Designing a nanobody against a Uma2 family endonuclease

The starting design is a 121-residue nanobody modelled against a Uma2 family endonuclease from Methylococcaceae. All structures and binding effects here are computed rather than measured.

Target sequence: MRLTHFLSALVFGKAIVSVQNPLQLGDLSEPEPDFTLLKPNADFYCSRHPNANDVLLLIEVADSSLSFDQNQKLRLYATHNIPEYWLMNLNDPCVEIYRQPHGDCYGEKTALRVGDSITLSQLDQITINIADIL

Starting nanobody: EVQLVESGGGLVQPGGSLRLSCAASGSISDVLEMAWYRQAPGKGRELVAGINFDDKKLYADSVKGRFTISRDNAKNTLYLQMNSLRPEDTAVYYCAFIVIRPGSDPITAYWGQGTLVTVSS

Predicted structure:
């Protein structure tokens, strides 16, 4: 709930926050990412589930950055060209930031910690301090 | 579940004023944003004004300075004060309450039935 309210207030009027809701990735995949920032949509995706082209940022929260499930998710999101993917590791507190999807991997990876900040690649007026989300 | 009922629409001359109300019934927990949208005949639905749980407000450029969004939490009611109305403001106005409902509908907005505003001389 804390991250939901933080994101909602931060992106008000600029993106729709989705929490553990279906995301249509191709014909065979419909993951439910922990958090997604979606392009504004006047009917709030009532007529269809969002797809990869609607995604501005996708966030998964995990105990570890190297689990088998997280590797599969990373490949899924890269394959469908999700432009920015964050893996939040709550136990070794950091946020792994993936950008530049190409094939089944991302060309850019950065690990940020408390004290760091980042500006979203798809919402360049929005900057997040990592201390506010870890 | 939430039921929304809009009121306050009607016929008004250019330059006139109307105040729209949207009363919510039922449980309104987890409502993060409330908004007014409008749809003119043959046009798509467009955002007019929004207000979030922190009382941050936003307005479409076409209505800035003329329309004011507000809410009354005790009454679970959303308002739109529309001043200096113009013929291009003619539309059906809808209120929307934006919620997150885990485990059922992922991105959920409750919509009212709409109230017609006609601005003509």
């Amino acid at each position: 709930m804390r991250l939901t309210h933080f994101l909602s207030a931060l992106v008000f009027g600029k993106a729709i926050v989705s929490v553990q809701n279906p995301l249509q990735l191709g014909d065979l995949s419909e993951p439910e990412p922990d958090f997604t920032l979606l392009k504004p949509n006047a009917d709030f995706y009532c007529s269809r589930h969002p797809n990869a082209n609607d995604v501005l940022l996708l966030i998964e929260v995990a105990d570890s950055s190297l689990s088998f499930d997280q590797n599969q998710k990373l490949r899924l999101y890269a394959t469908h060209n999700i432009p920015e993917y964050w893996l939040m590791n709550l136990n070794d507190p950091c946020v792994e930031i993936y950008r530049q999807p190409h094939g089944d991997c991302y060309g850019e990876k950065t690990a940020l910690r408390v004290g760091d900040s980042i500006t979203l690649s798809q919402l360049d007026q929005i900057t997040i301090n990592i201390a506010d989300i870890l | 579940e939430v039921q929304l009922v809009e009121s306050g629409g009607g016929l008004v001359q250019p330059g006139g004023s109307l105040r729209l109300s949207c009363a919510a019934s039922g449980s309104i927990s987890d409502v993060l944003e409330m908004a007014w949208y409008r749809q003119a005949p043959g046009k798509g639905r467009e955002l007019v004004a929004g207000i979030n749980f922190d009382d941050k407000k936003l307005y479409a450029d076409s209505v800035k300075g003329r329309f004011t969004i507000s809410r009354d939490n005790a009454k679970n009611t959303l308002y739109l004060q529309m001043n200096s109305l113009r013929p291009e403001d003619t539309a059906v106005y809808y209120c929307a309450f934006i919620v997150i409902r885990p485990g059922s509908d992922p991105i959920t907005a409750y919509w009212g039935q709409g109230t017609l505003v006609t601005v003509s001389s």

Numbering is sequential along each chain and follows no antibody scheme. CDR1 and CDR2 sit against a target helix and the loop after it. Binder L32 touches target H5, binder F53 covers target H5 and A9, and binder E33, N52, K56 and L58 surround target F12. In CDR3, I100, P106 and I107 lie along target S18 to P22. Binder Y37, I98, I107, A109 and W111 gather around another aromatic residue, target F44. This design is the current lead until a candidate outperforms it, and each candidate is made from the current lead.

How would you describe the impact of L32R+I51H on binding?

Result: Strongly negative, by prediction. Binder L32 rests on target H5 and binder I51 grazes target F12, but the candidate has no reliable pose. Both mutations replace hydrophobic side chains with polar ones, and their effects cannot be separated.

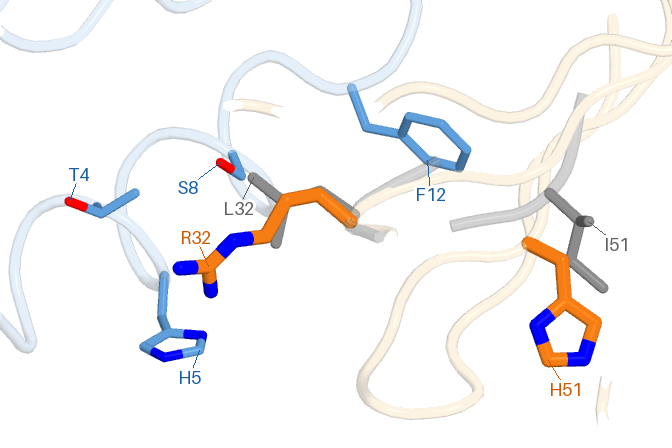
L32R+I51H near target H5 and F12, with old side chains gray, new ones orange and target residues blue. Here and below, any dashes link polar atoms that lie close in one sampled model; some don't hold up in repeat predictions, and the text doesn't count them.

What's the likely effect of L32S+E33L?

Result: A large predicted loss in binding. These CDR1 positions contact target H5 and F12 in the current lead, and the candidate cannot be placed with confidence. Serine offers less packing surface and leucine removes a charge, so either could be responsible.

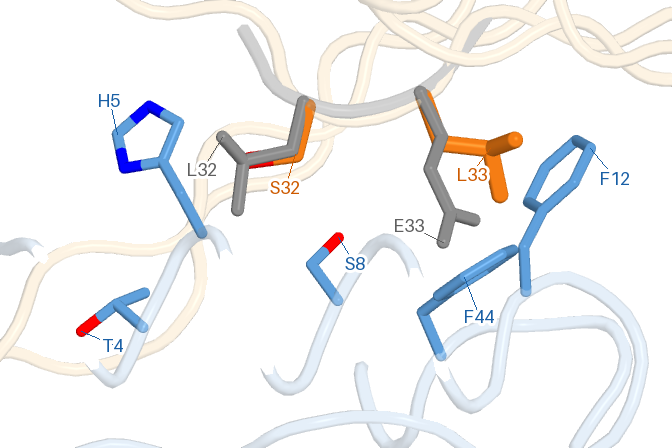
L32S+E33L laid onto the earlier pose, near target H5, F12 and F44.

Should the I51T+K57R candidate bind worse than the current lead?

Result: No, it is predicted to bind about equally, and is not kept. Both CDR2 positions only brush target F12 before and after, which may explain the tolerance. Elsewhere, binder I107 trades target S18 for V17 and V19, while binder I100 leaves V19.

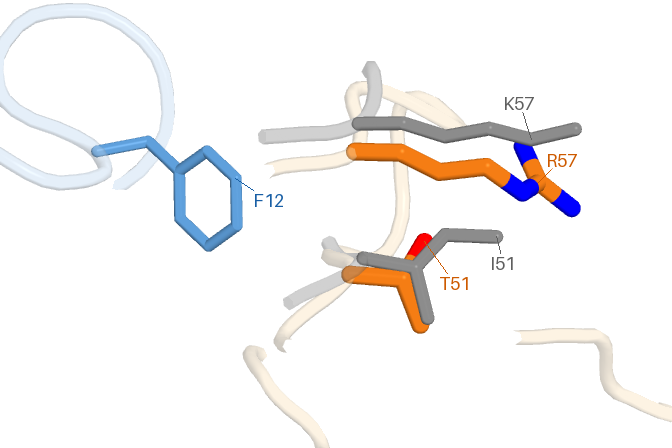
I51T+K57R beside target F12.

Is E33V likely to strengthen binding?

Result: No, it is predicted to weaken it greatly. Binder E33 lies against target F12, and valine alone is enough to leave the pose uncertain. A short, branched hydrophobe may lack the reach or polarity needed here, even beside an aromatic ring.

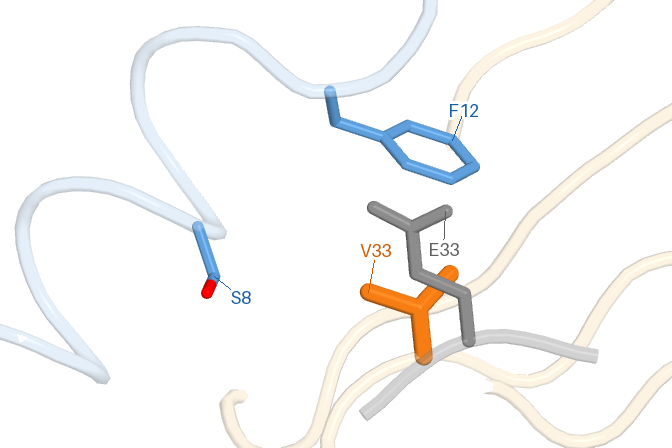
E33V beside target S8 and F12.

Assuming L32I+E33L were built, would it beat the current lead?

Result: Probably not; it is computed to fall far short. No dependable pose replaces the CDR1 contacts with target H5 and F12. Since L32I is conservative and E33V fails alone, losing the glutamate is the likelier cause.

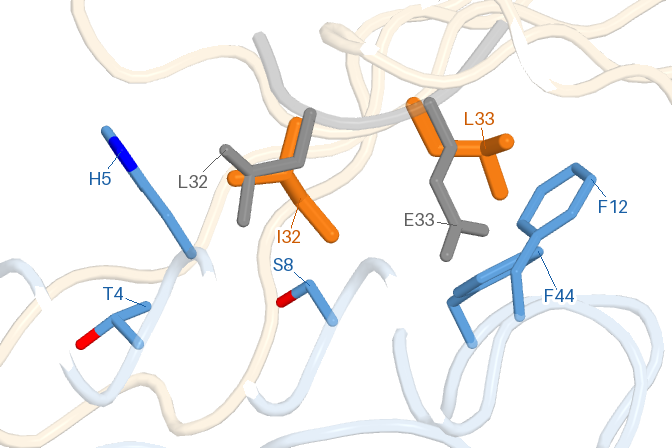
L32I+E33L near target H5, S8 and F12.

Does binding rise after I51M+N52L?

Result: No, predicted binding falls sharply. Binder N52 sits against target F12, which binder I51 only skims, and the candidate finds no convincing placement. Leucine is close to asparagine in size but its side chain cannot hydrogen-bond, which may matter here.

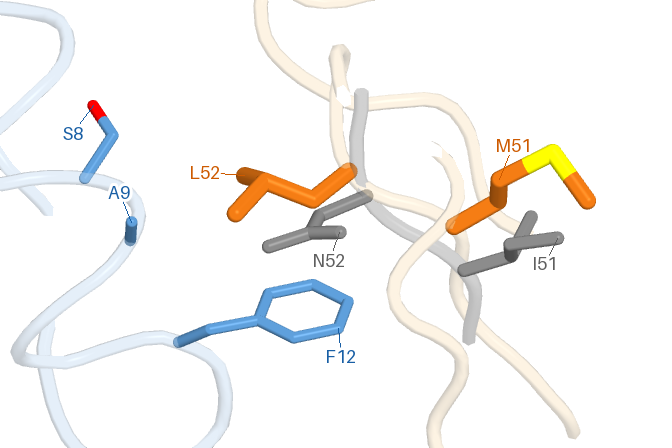
I51M+N52L near target S8, A9 and F12.

How would you describe the impact of L58K+I98V?

Result: Very negative, according to the prediction. Binder L58 contacts target F12 and binder I98 contacts target F44, so both aromatic sites change, and the new pose is unreliable. A charge beside F12 or a smaller side chain beside F44 could each be costly.

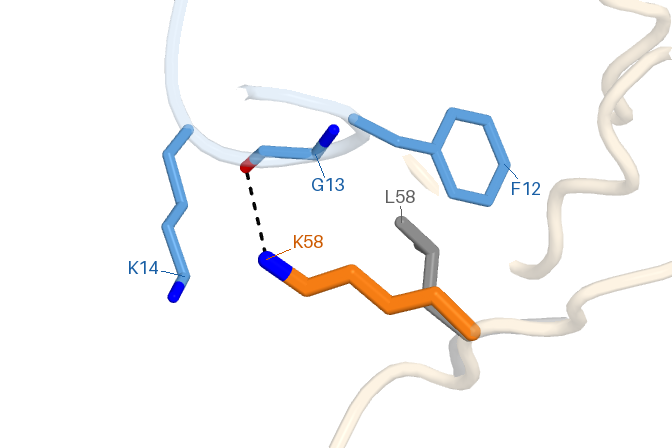
L58K near target F12, G13 and K14.

What's the likely effect of D105P?

Result: A predicted gain in binding, and this candidate becomes the current lead. Binder D105 has no stable contact, whereas proline rests against target N21. The pose shifts: binder I100 moves from target V19 to T4, binder P106 picks up V19, and binder I107 moves from target S18 to V17. Proline restricts the backbone and may hold CDR3 in a shape that suits this strand, though removing the charge could also help.

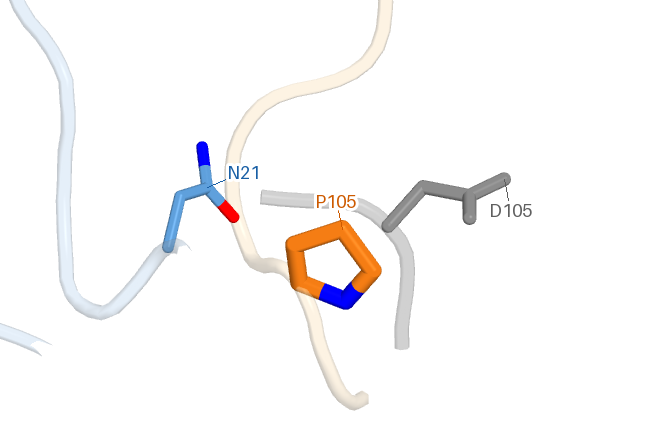
D105P beside target N21, with the old binder laid onto the new pose.

Should N52Q+L58T bind worse than the current lead, which now carries D105P?

Result: Yes, it is predicted to be far worse. Both original side chains lean on target F12, and the candidate has no trustworthy pose. Glutamine may push the amide too far out, while threonine offers the ring less hydrophobic surface.

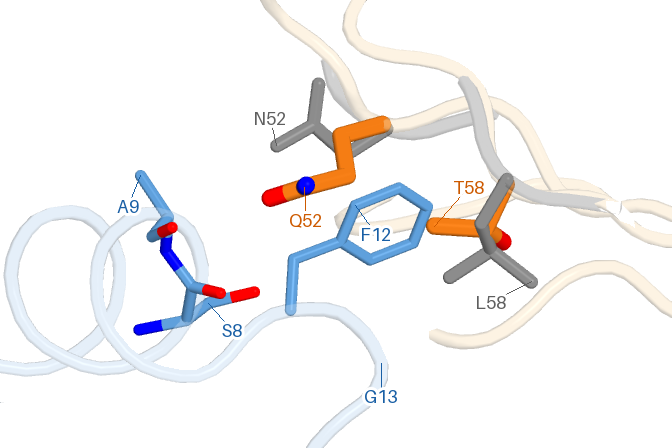
N52Q+L58T laid onto the earlier pose, near target S8 and F12.

If F53N+K57Y were built, would it beat the current lead?

Result: Probably not; its predicted binding is weaker. Binder F53 covers target H5 and A9, but asparagine makes no lasting contact, and the hydrogen bond from binder D30 to H5 also disappears. Position 57 still only grazes target F12, so losing the ring against the helix is the likelier explanation.

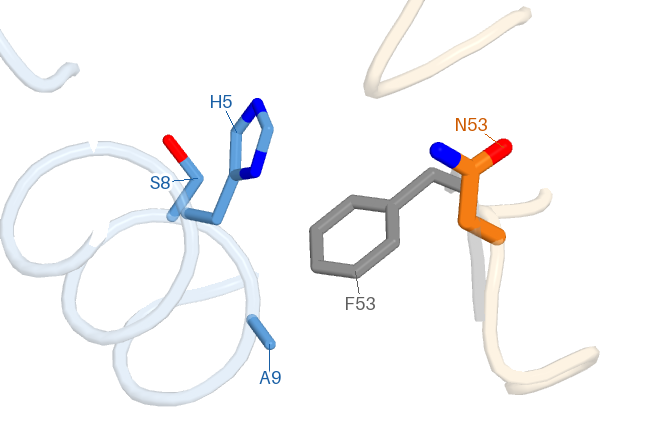
F53N near target H5, S8 and A9.

Does binding rise after E33D+N52F?

Result: No, computed binding drops steeply. Both positions border target F12 in the current lead, and the candidate's placement is uncertain. Aspartate keeps the charge but shortens its reach, while phenylalanine may crowd the site; neither is tested alone.

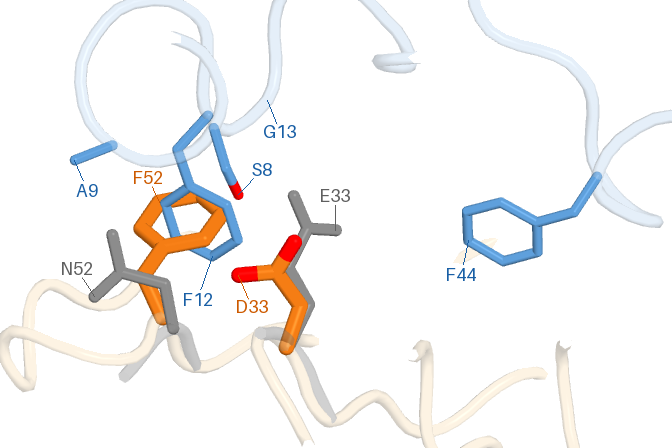
E33D+N52F laid onto the earlier pose, near target S8, F12 and F44.

How would you describe the impact of L58I+I98V?

Result: Negligible in the prediction, so the current lead stays. Binder I58 keeps the contact with target F12, and binder V98 keeps that with target F44. Modest aliphatic swaps seem tolerated, which points to lysine as the problem in L58K+I98V.

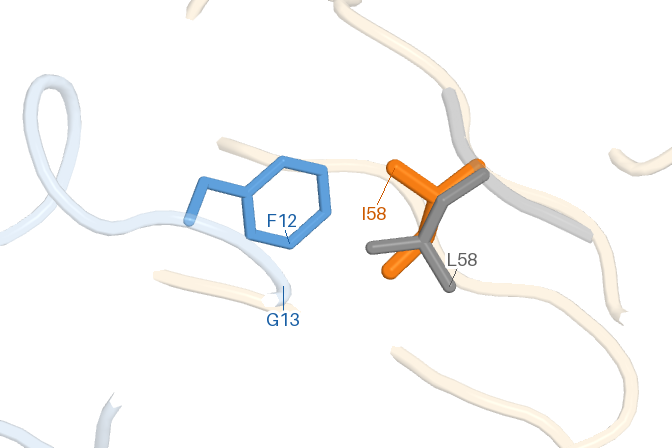
L58I beside target F12 and G13.

What's the likely effect of L58P+P106E?

Result: A large loss in predicted binding. Binder L58 meets target F12 and binder P106 meets target V19, but no credible pose emerges after mutation. Proline could distort the backbone at 58, and a negative charge may be unwelcome at 106.

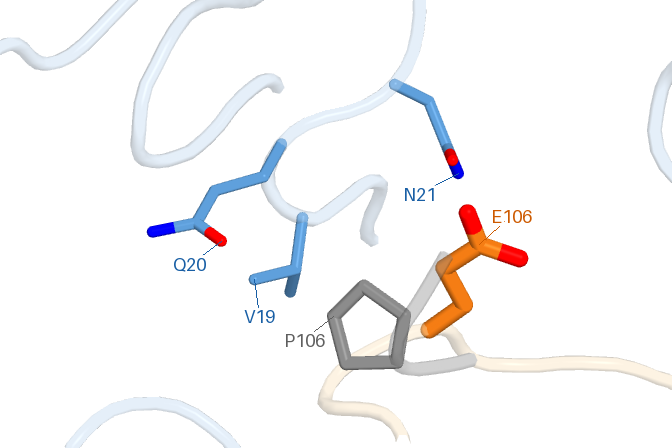
P106E near target V19, Q20 and N21.

Should I51D+L58D bind worse than the current lead?

Result: Yes, it is expected to bind much worse. Binder L58 presses on target F12, with binder I51 at the margin, and the candidate cannot be reliably positioned. Burying carboxylates is costly, so aspartates may disrupt this contact or the nanobody's own packing.

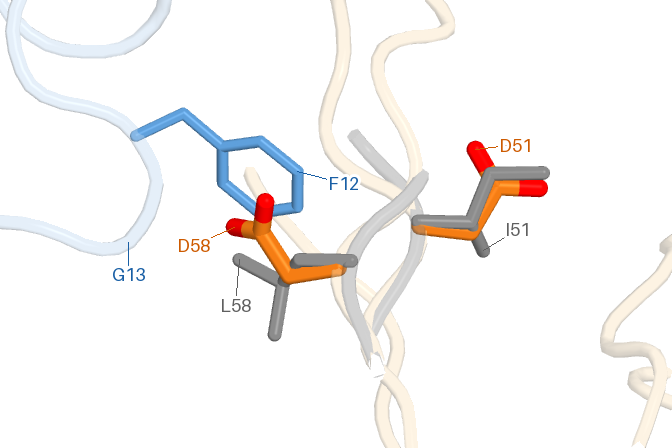
I51D+L58D laid onto the earlier pose, beside target F12 and G13.

Is A109P likely to strengthen binding?

Result: No, it is predicted to be neutral, and the current lead stays. Proline keeps alanine's contact with target F44 and also reaches C46. Binder E33 gains a hydrogen bond to target S8, and binder R45 touches target A42. The added contacts do not explain the unchanged outcome.

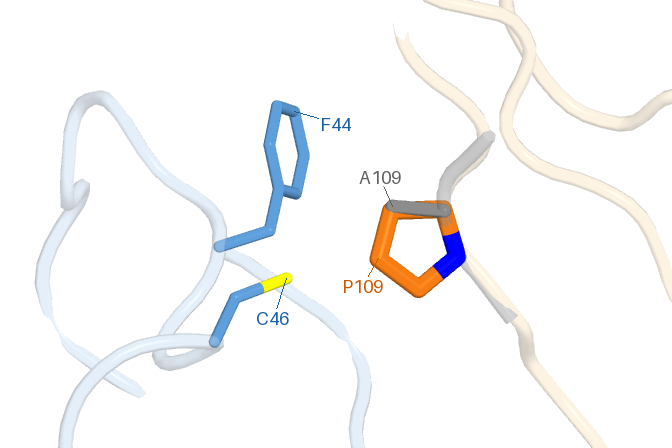
A109P beside target F44 and C46.

Assuming N52L were built, would it beat the current lead?

Result: Probably not; the prediction puts it far behind. Binder N52 contacts target F12, whereas leucine leaves no well-defined pose. This mutation alone could account for the I51M+N52L result. With glutamine and phenylalanine also appearing in poor candidates, the position seems to need a small polar side chain.

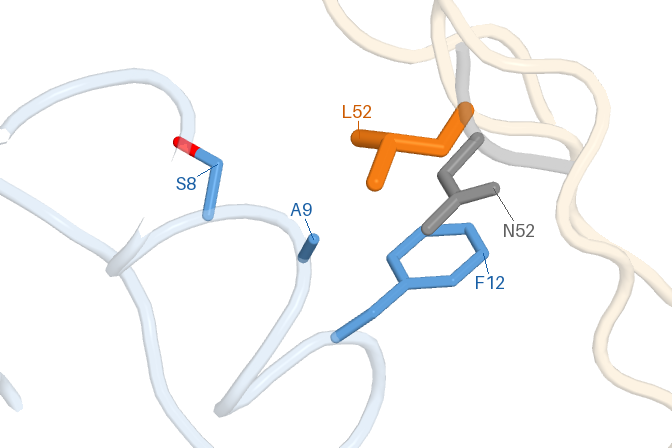
N52L near target S8, A9 and F12.

Does binding rise after K56S+P106R?

Result: Yes, predicted binding rises greatly, and both mutations join D105P in the current lead. Where binder P106 touches target V19, arginine lies along target Q20, hydrogen-bonds to its backbone and forms a salt bridge with target E32. Binder S56 retains the contact with target F12. Nearby, binder N52 gains hydrogen bonds to the backbone and side chain of target S8, which binder F53 now also touches. The charge pairing is a plausible cause, but the smaller serine may also let CDR2 settle against the helix, and neither mutation is isolated.

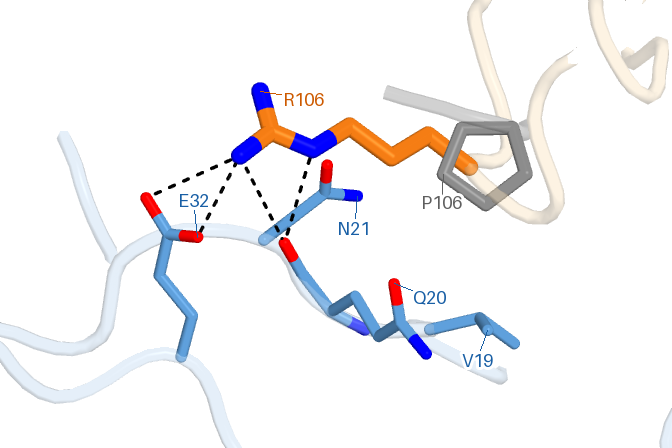
P106R near target V19, Q20, N21 and E32.

How would you describe the impact of I98Q+A109P?

Result: Positive, by prediction, and both mutations are kept. Binder Q98 lies against target F44 as isoleucine does, P109 adds target C46 to its F44 contact, and binder E33 now reaches F44 too. The ring may be more snugly enclosed. A109P alone is neutral on an earlier lead, so the gain could come from glutamine, the pairing or the changed background.

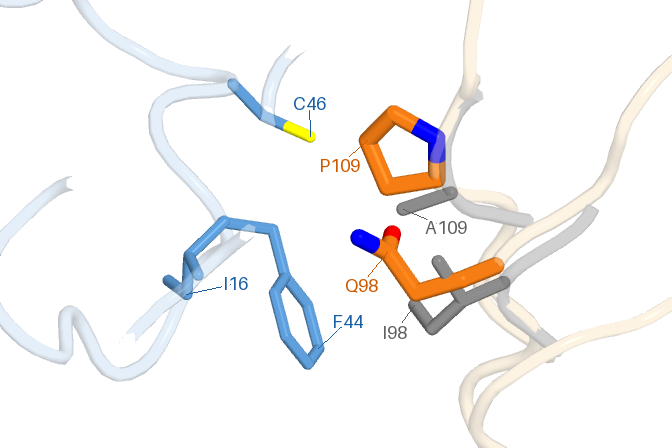
I98Q+A109P near target I16, F44 and C46.

The best design overall carries K56S+I98Q+D105P+P106R+A109P. It is predicted to bind far better than the starting design, and its interface is modelled with confidence.

Final nanobody: EVQLVESGGGLVQPGGSLRLSCAASGSISDVLEMAWYRQAPGKGRELVAGINFDDSKLYADSVKGRFTISRDNAKNTLYLQMNSLRPEDTAVYYCAFQVIRPGSPRITPYWGQGTLVTVSS

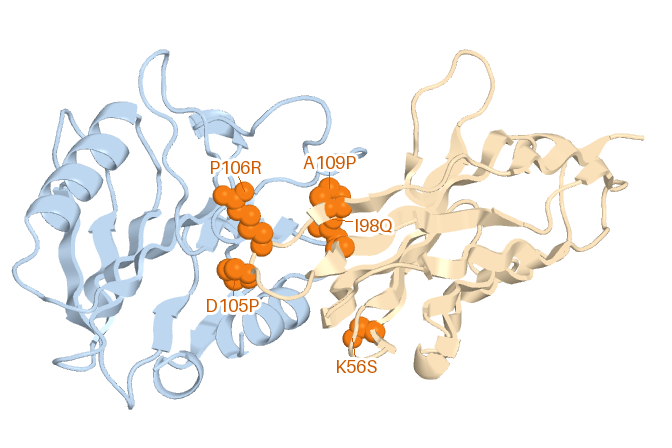
The final complex, with the target pale blue, the binder pale orange and side chains that differ from the start as orange spheres.

Around the target's helix and F12, the predictions favor keeping binder E33, the small amide of N52 for hydrogen bonds to target S8, the aromatic F53 against target H5 and A9, and leucine or isoleucine at 58. Binder D30 and L32 also meet H5, while serine suffices at 56. The predictions argue against hydrophobic replacements at 33 or 52 and, less directly because the mutations come in pairs, against a charge, threonine or proline at 58 or losing the ring at 53.

Along target V17 to N21, they favor proline at binder position 105 and arginine at 106, within reach of target E32, with the hydrophobic I107 lying on the strand. Glutamate at 106 appears only in a much poorer candidate. Around target F44, they favor a pocket lined by framework Y37 and W111, with Q98 and P109 together completing it.